The target is a Patescibacteria protein containing the N-terminal domain of the ATP synthase F1 delta/epsilon subunit: MCKSIEDYFSFDMSDVKKQNIMLVIRKREKVLFDGEVKSFTSSNARGTFDVLYEHANFISIINKNCVIRKLDGGVSEIKIEEGIVRVHENKVTVYLGIMG

The starting binder is a nanobody (VHH) of 126 residues: QVQLQESGGGLVQAGGSLRLSCAASGNTDRILVMGWYRQAPGKERELVASIASRGSTNYADSVKGRFTISRDNAKNTVYLQMNSLKPEDTAVYYCAAGSYVDYGAPNENADLYDYWGQGTQVTVSS

Computed backbone of the complex, before any changes:
Amino acid sequence: MCKSIEDYFSFDMSDVKKQNIMLVIRKREKVLFDGEVKSFTSSNARGTFDVLYEHANFISIINKNCVIRKLDGGVSEIKIEEGIVRVHENKVTVYLGIMG
Amino acid sequence: QVQLQESGGGLVQAGGSLRLSCAASGNTDRILVMGWYRQAPGKERELVASIASRGSTNYADSVKGRFTISRDNAKNTVYLQMNSLKPEDTAVYYCAAGSYVDYGAPNENADLYDYWGQGTQVTVSS
């Protein structure tokens, strides 16, 4: 019995689709965002930075805004005063309002 | 930190028009979206229209083609022009503003709006 064309598509699509990060944005007891995204952008004392798939782990104080590029190409934005980001193994967790 | 003041409500006959205004004051550079919600007695608040800082607008299906939201950036003021009013438009109308916006979505979740006005009554008589 021959393999179908569907097996070929499944193999290719599986290999290509794992280039997303998981983003959670919290403010006190609220979750403002929770889902897979293409990128997260914010700024710190050194300037603007982007987090994409396979970004190095780090923790930073962030300011100004958060910009989220969603899987469908849509964009969300949050204006912030100060927050904390933790990047660990393709998971990005953002804490807003902790300091004030 | 942001105050919203609505004006322009009142009593109008069906088929008439009203224009609501919402002036924002205080720390307004944090505002990314403004909108109008309404609440009729015994009902939940519902989004009527919203306008993002980049200019995109969204409308409830029930008001499309009749209502227009606009913004005067120099005055930090948002307007709701309401034409062809119907009795079912009767409600308290609230201005809302928020610092979180999804530019690709209607921004219907009221929890995303941090600041709310006191409300202005609109009554449409038959």
């Amino acid at each position: 019995m021959c393999k179908s064309i569907e097996d070929y598509f499944s193999f290719d699509m599986s290999d290509v689709k794992k280039q997303n990060i998981m983003l959670v944005i919290r403010k006190r007891e609220k979750v403002l965002f929770d889902g897979e995204v293409k990128s997260f952008t914010s700024s710190n004392a050194r300037g603007t930075f982007d987090v994409l798939y396979e970004h190095a782990n780090f923790i930073s104080i962030i300011n100004k805004n958060c910009v989220i590029r969603k899987l469908d190409g849509g964009v969300s934005e949050i204006k912030i005063e100060e927050g904390i980001v933790r990047v660990h193994e393709n998971k990005v967790t953002v804490y807003l309002g902790i300091m004030g | 930190q942001v105050q919203l003041q609505e004006s322009g409500g009142g009593l109008v006959q069906a088929g008439g028009s009203l224009r609501l205004s919402c002036a924002a004051s205080g720390n307004t550079d944090r505002i990314l979206v403004m909108g109008w919600y309404r609440q009729a007695p015994g009902k939940e608040r519902e989004l009527v229209a919203s306008i993002a800082s980049r200019g995109s607008t969204n409308y409830a299906d029930s008001v499309k083609g009749r209502f227009t939201i606009s913004r005067d950036n120099a005055k930090n003021t948002v307007y709701l022009q309401m034409n062809s009013l119907k009795p079912e438009d009767t409600a308290v109308y609230y201005c809302a503003a928020g610092s979180y916006v999804d530019y690709g979505a209607p921004n219907e979740n009221a929890d995303l709006y941090d600041y709310w006005g006191q409300g202005t009554q609109v009554t449409v008589s038959s």

The site lies mostly on strands of the target. It takes in the stretch V75, S76, E77, I78 and K79, along with K27, K30, L32, F33, I68, K70 and the loop residue E81. In the starting design, the binder's CDR3 pairs with that stretch through backbone hydrogen bonds: S99 to K79, V101 to E77 and Y103 to V75. CDR1 lies against the end nearest E81. Numbering is sequential along each chain and follows no antibody scheme.

Every structure and every verdict on binding here comes from computation, and none from measurement.

## Mutant 1: R30S and L32E

Both mutations are in CDR1, where R30 forms a salt bridge with the target's E81 and L32 rests against its E77, I78 and K79. The predicted binding outlook is strongly negative, and both are discarded.

No reliable complex emerges. A glutamate beside the target's E77 could be repelled, but the two mutations cannot be judged separately.

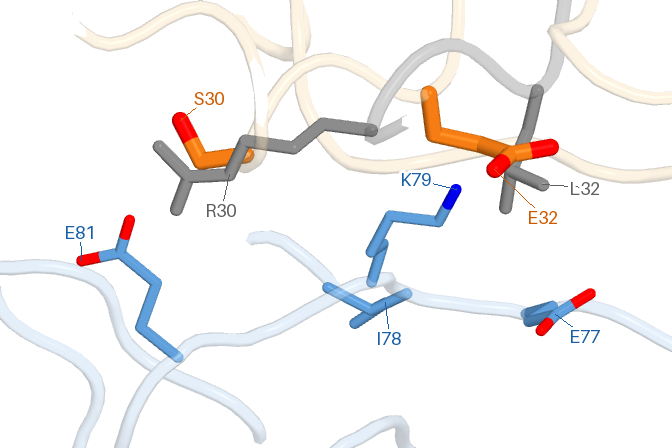
L32E and R30S near target E77, I78, K79 and E81, with old side chains in gray, new ones in orange and target residues in blue. These views use one predicted model apiece and draw its polar contacts as dashes; only those that persist from model to model count as bonds in the text.

## Mutant 2: L32V

Valine shortens the binder's leucine that lies across target E77, I78 and K79. In this variant, predicted recognition of the target is poorer, so leucine stays.

V32 reaches only K79, which the binder's R30 now also touches. The likely cost is the lost contact around E77.

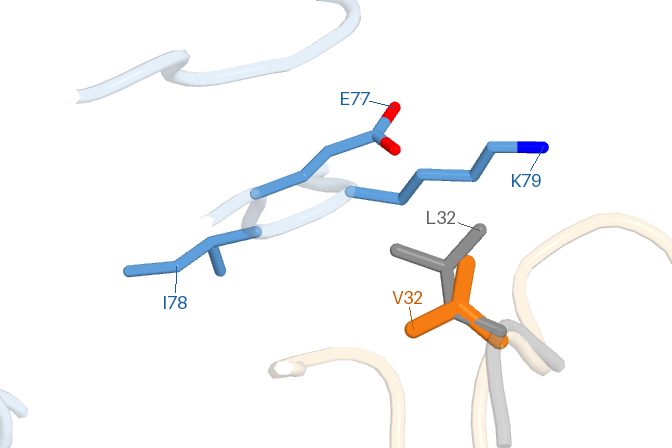
L32V beside target E77, I78 and K79.

## Mutant 3: R30N

A small, neutral amide replaces the CDR1 arginine that pairs with target E81. R30N is predicted to improve binding, and this becomes the best design so far.

The salt bridge is gone, and N30 sits against target K79. Exposed ion pairs often contribute little because water competes for both partners, and removing a positive charge near K79 may be worth more.

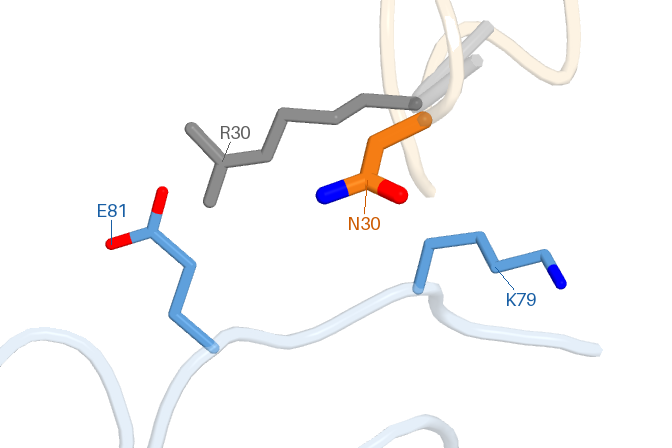
R30N with target K79 and E81.

## Mutant 4: S99A and Y103E

In CDR3, S99 touches target K79 and bonds to its backbone. Y103 pairs with the backbone of V75, leans on V75 and E77, and hydrogen-bonds to E77. In silico, these mutations should lower affinity sharply, and neither is kept.

A99 preserves the serine's contacts. E103 holds on to V75 but loses E77, whose charge may repel it. That makes Y103E the likelier cause, though it is not tested alone.

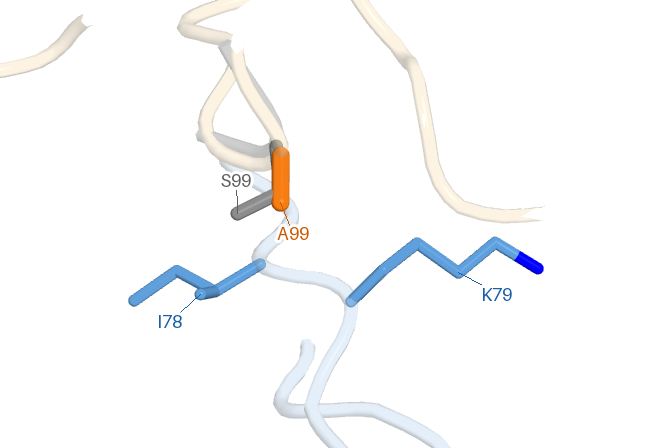
S99A next to target I78 and K79.

## Mutant 5: L32N

The binder's L32, now in contact with target E77 and K79, becomes a polar residue of similar size. The variant behaves in the model as a binder roughly equivalent to the best design so far, which stays unchanged.

N32 still touches K79 and adds a hydrogen bond to the backbone of E77. That bond may compensate for the lost nonpolar contact.

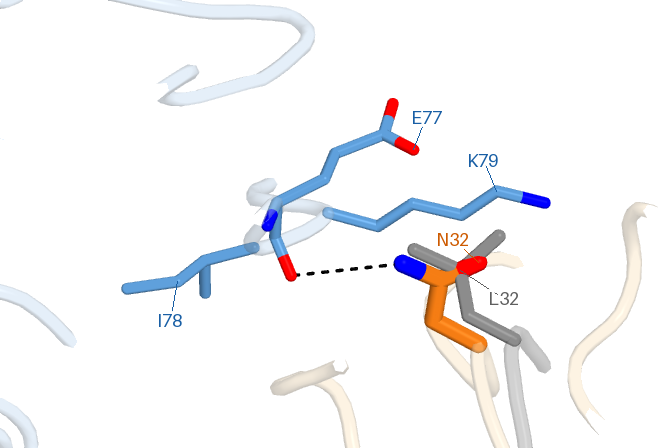
L32N alongside target E77, I78 and K79.

## Mutant 6: Y103R and D114Y

Y103 lies on target V75 and E77, while D114, later in CDR3, forms a salt bridge with target K27. It would seem that the pair leaves predicted affinity lower, and it is dropped.

R103 keeps the backbone bond to V75 and turns to target G74 and D72, making a salt bridge with the latter. Y114 rests on target K27 and L32, and the binder's D102 gains a hydrogen bond to S76. These gains apparently do not repay the loss of the tyrosine's hold on E77 and the ion pair with K27.

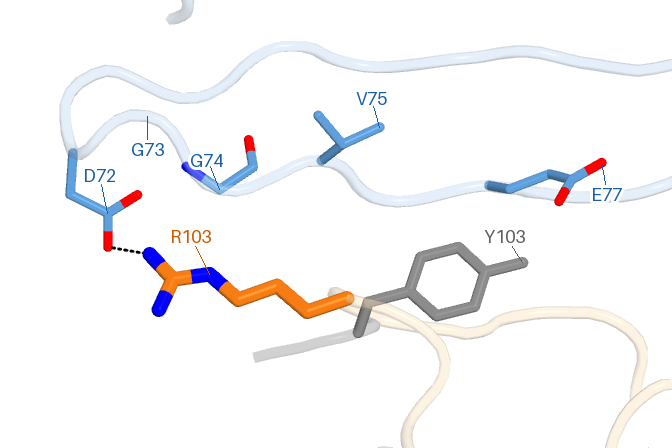
Y103R among target D72, G74, V75 and E77.

## Mutant 7: N30S and Y100G

The binder's N30 touches target K79, and its Y100 covers S76 and I78. The computed outlook for binding is strongly negative, so the best design so far stands.

The model finds no dependable pose. Glycine removes an aromatic ring and loosens the backbone in the middle of the paired CDR3 segment. Either could matter, although N30S may contribute too.

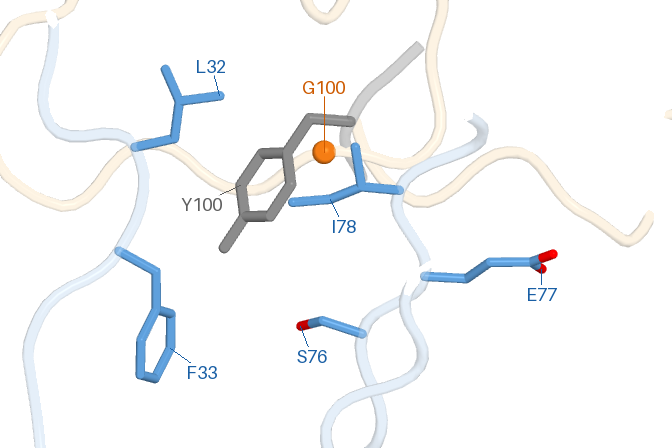
Y100G near target L32, F33, S76 and I78.

## Mutant 8: N27K

N27 in the binder's CDR1 only grazes target E81. In the N27K variant, predicted recognition is essentially unchanged, and the mutation is not adopted.

The lysine forms a salt bridge with E81 to no apparent benefit. Together with R30N, this suggests that pairing with that glutamate is worth little.

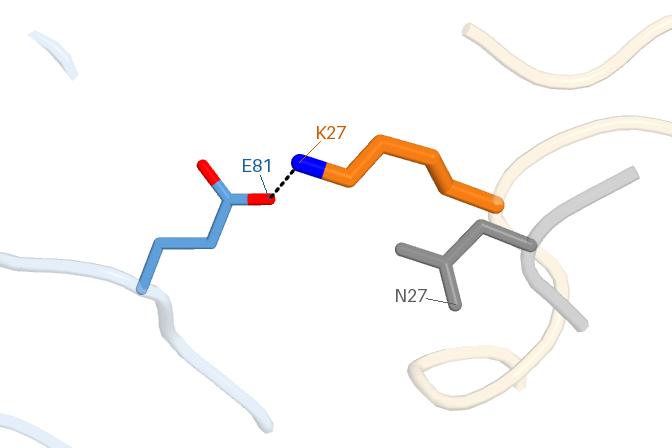
N27K with target E81.

## Mutant 9: L32H

An imidazole ring replaces the binder's leucine against target E77 and K79. L32H is expected to impair binding severely, and leucine is retained.

There is no trustworthy pose to inspect. Since asparagine is tolerated, polarity alone is an unlikely explanation, and the rigid ring may simply fit poorly.

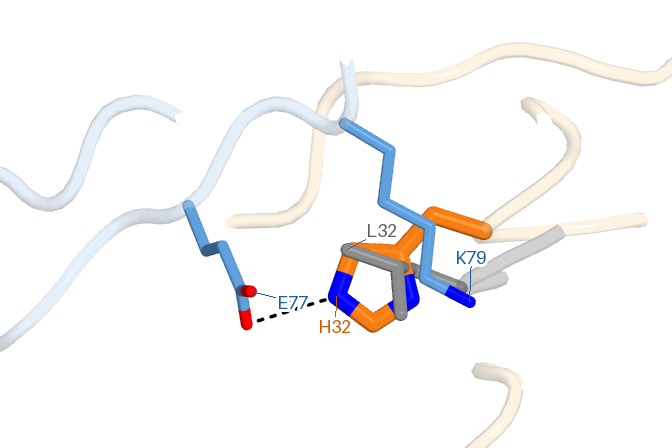
L32H beside target E77 and K79.

## Mutant 10: L32I and Y100G

The binder's L32 contacts target E77 and K79, and Y100 contacts S76 and I78. In silico, mutating both should lower affinity greatly, and neither change is carried forward.

Again no credible complex forms. Y100G is shared with mutant 7, so suspicion falls on the missing tyrosine, though each time another mutation accompanies it.

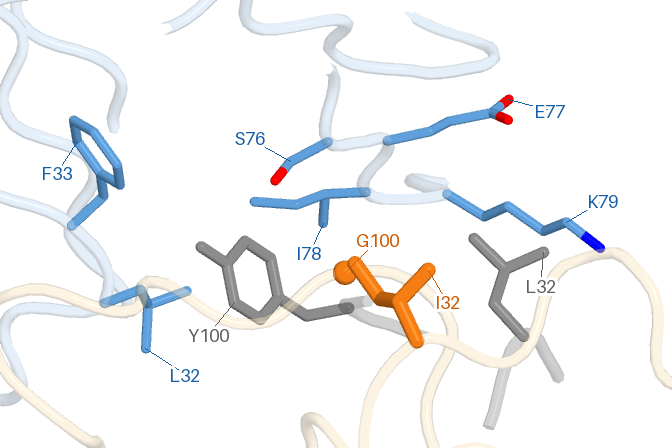
Y100G and L32I with target L32, F33, S76, E77, I78 and K79.

## Mutant 11: N30T and L32I

Two beta-branched residues enter CDR1, where N30 touches target K79 and L32 touches E77 and K79. The variant is modelled as about equal to the best design so far and does not replace it.

T30 spreads over K79, I80 and E81, while I32 keeps only E77. A gain may offset a loss. Isoleucine is tolerable in this setting, which further implicates Y100G in mutant 10.

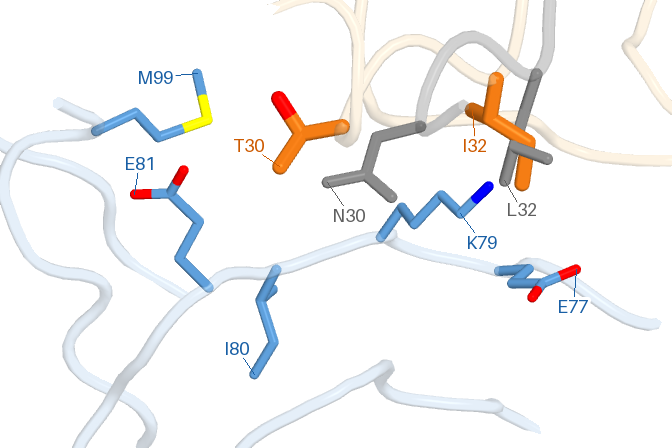
N30T and L32I along target E77, K79, I80 and E81.

## Mutant 12: D102R

This mutation reverses the charge of the CDR3 aspartate that pairs with target K70. It would seem to leave predicted affinity far lower, and it is rejected.

The complex can no longer be placed with confidence. A long, positive side chain facing K70 probably brings both repulsion and crowding.

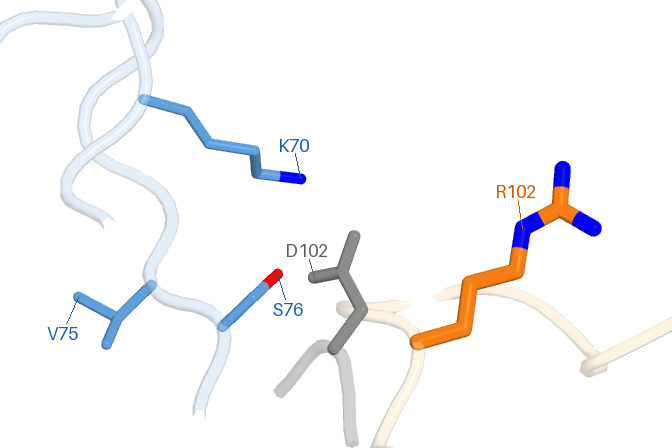
D102R laid onto the earlier design's pose, with target K70, V75 and S76.

## Mutant 13: S99D

The binder's S99 rests on target K79 and pairs with its backbone. The predicted binding outlook for S99D is negative, so serine remains.

D99 keeps the backbone bond and gains a salt bridge with target K27, but no longer packs against K79. The binder's D114 already pairs with K27, so another carboxylate may add little while being costly to strip of water.

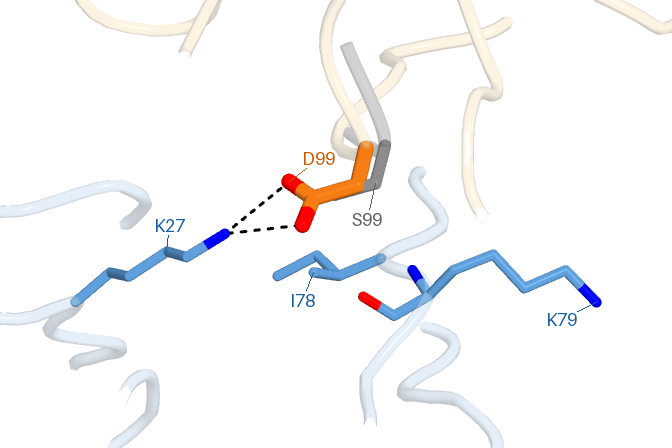
S99D near target K27, I78 and K79.

## Mutant 14: N27L and Y103R

The binder's N27 makes only glancing contact with target E81, whereas Y103 engages V75 and E77. In this variant, computed recognition is poorer, and both mutations are set aside.

L27 remains marginal. R103 again turns toward D72 and G74, and D102 again bonds to S76. The same rearrangement accompanies the decline in mutant 6, suggesting that a salt bridge to D72 is a poor substitute for the tyrosine's contacts.

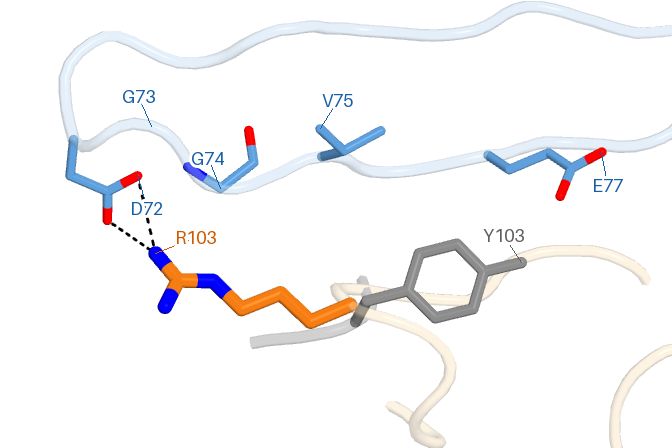
Y103R with target D72, G74, V75 and E77.

## Mutant 15: R54D and D102N

R54 in CDR2 brushes target E77, and D102 in CDR3 forms the salt bridge with K70. The prediction is that the pair probably improves binding, and both mutations join R30N in the best design so far.

D54 has no lasting contact with the target. N102 hydrogen-bonds to K70 and S76, and the binder's Y100 now also reaches the target's L32. An amide can both donate and accept hydrogen bonds, which may suit this spot. R54D could instead help by making the binder more negative near a lysine-rich site, so the credit cannot be assigned.

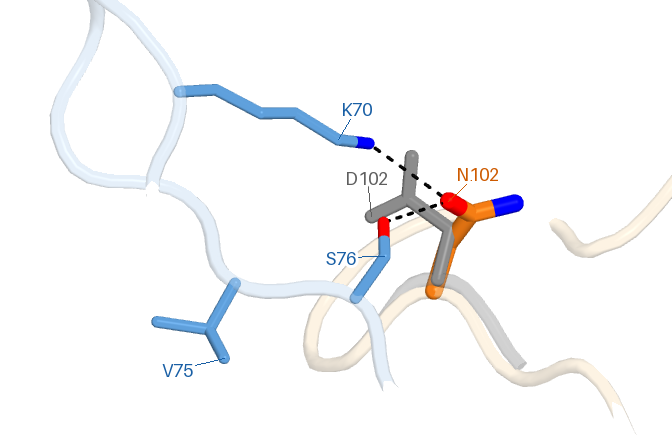
D102N with target K70, V75 and S76.

## Mutant 16: D114G

Glycine removes the CDR3 side chain that pairs with target K27. In silico, D114G should lower affinity substantially, and it is not kept.

G114 makes no steady contact, and the binder shifts on the target. Its Y100 leaves S76, and its L112 leaves the target's L32. The salt bridge may help position the whole loop, with glycine's flexibility adding to the disturbance.

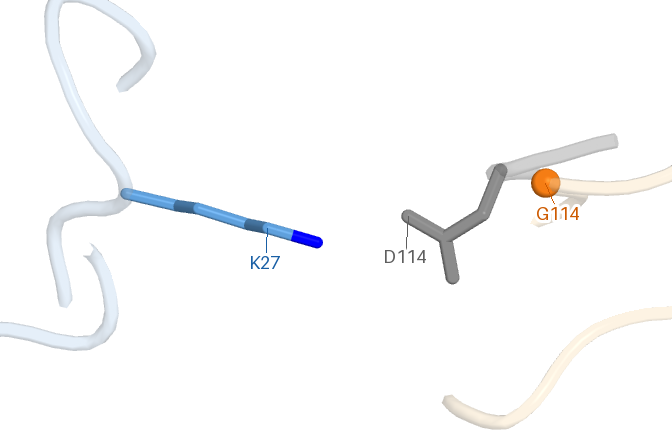
D114G and target K27.

## Mutant 17: D111W

D111 in CDR3 lies against target K30 and is replaced by a bulky indole. The variant behaves in the model as a badly compromised binder, so aspartate stays.

W111 settles on the target's L32, the pose moves, and the binder's L112 loses its own contact with that leucine. The tryptophan appears to displace existing packing while giving up a favorable charge near K30.

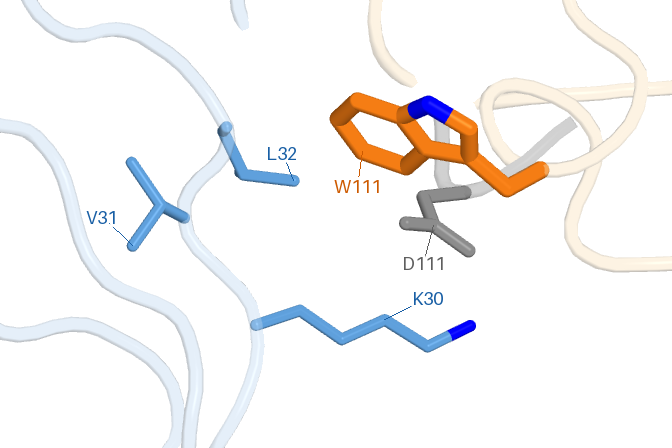
D111W beside target K30, V31 and L32.

## Mutant 18: D114N

Asparagine keeps the shape of the binder's aspartate that pairs with target K27, but removes its charge. It would seem that D114N leaves predicted affinity lower, and it is discarded.

N114 has no stable target contact. As with glycine, Y100 loses target S76 and L112 loses target L32, though the penalty is smaller. The charge itself therefore seems to matter here.

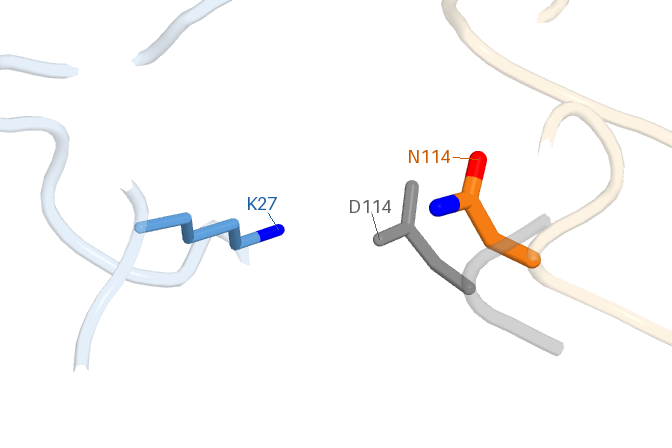
D114N and target K27.

## What this target wants

The best design overall is mutant 15, which carries R30N, R54D and D102N and is predicted to bind far better than the start, with a confidently modelled interface: QVQLQESGGGLVQAGGSLRLSCAASGNTDNILVMGWYRQAPGKERELVASIASDGSTNYADSVKGRFTISRDNAKNTVYLQMNSLKPEDTAVYYCAAGSYVNYGAPNENADLYDYWGQGTQVTVSS

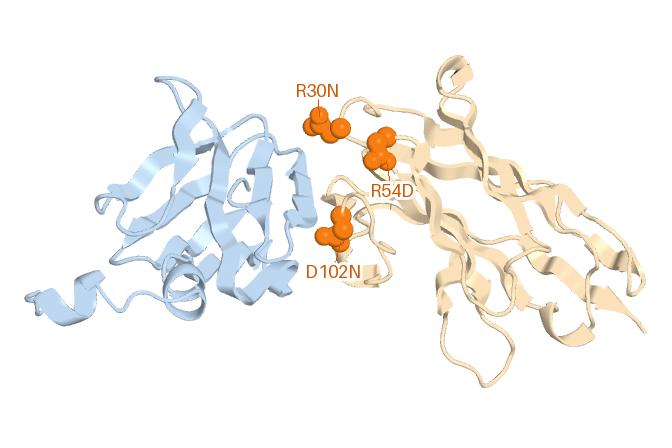
The whole final complex, with the target in pale blue, the binder in pale orange and side chains that differ from the start as orange spheres.

The predictions favor a CDR3 that pairs with the target strand from V75 to K79 through the backbone of binder positions 99, 101 and 103. Along it they favor a small, uncharged serine at 99, a tyrosine at 100 covering target L32, S76 and I78, and a tyrosine at 103 on V75 and E77. Asparagine at 102, bonding to K70 and S76, is favored in combination with aspartate at 54.

Later in CDR3, the preferred arrangement has D111 against target K30, L112 on target L32, and a negative charge at 114 for target K27. In CDR1, a small neutral residue such as asparagine suits position 30, beside K79. Position 32 does best with a medium-sized side chain that reaches E77, such as leucine or asparagine.

The predictions argue against valine or histidine at 32, aspartate at 99, arginine at 102, tryptophan at 111 and loss of the charge at 114. Glycine at 100 and charged residues at 103 also look unfavorable, though they appear only in double mutants. Salt bridges need judging individually: the one from D114 to target K27 appears to support the interface, while those to E81 bring no predicted gain.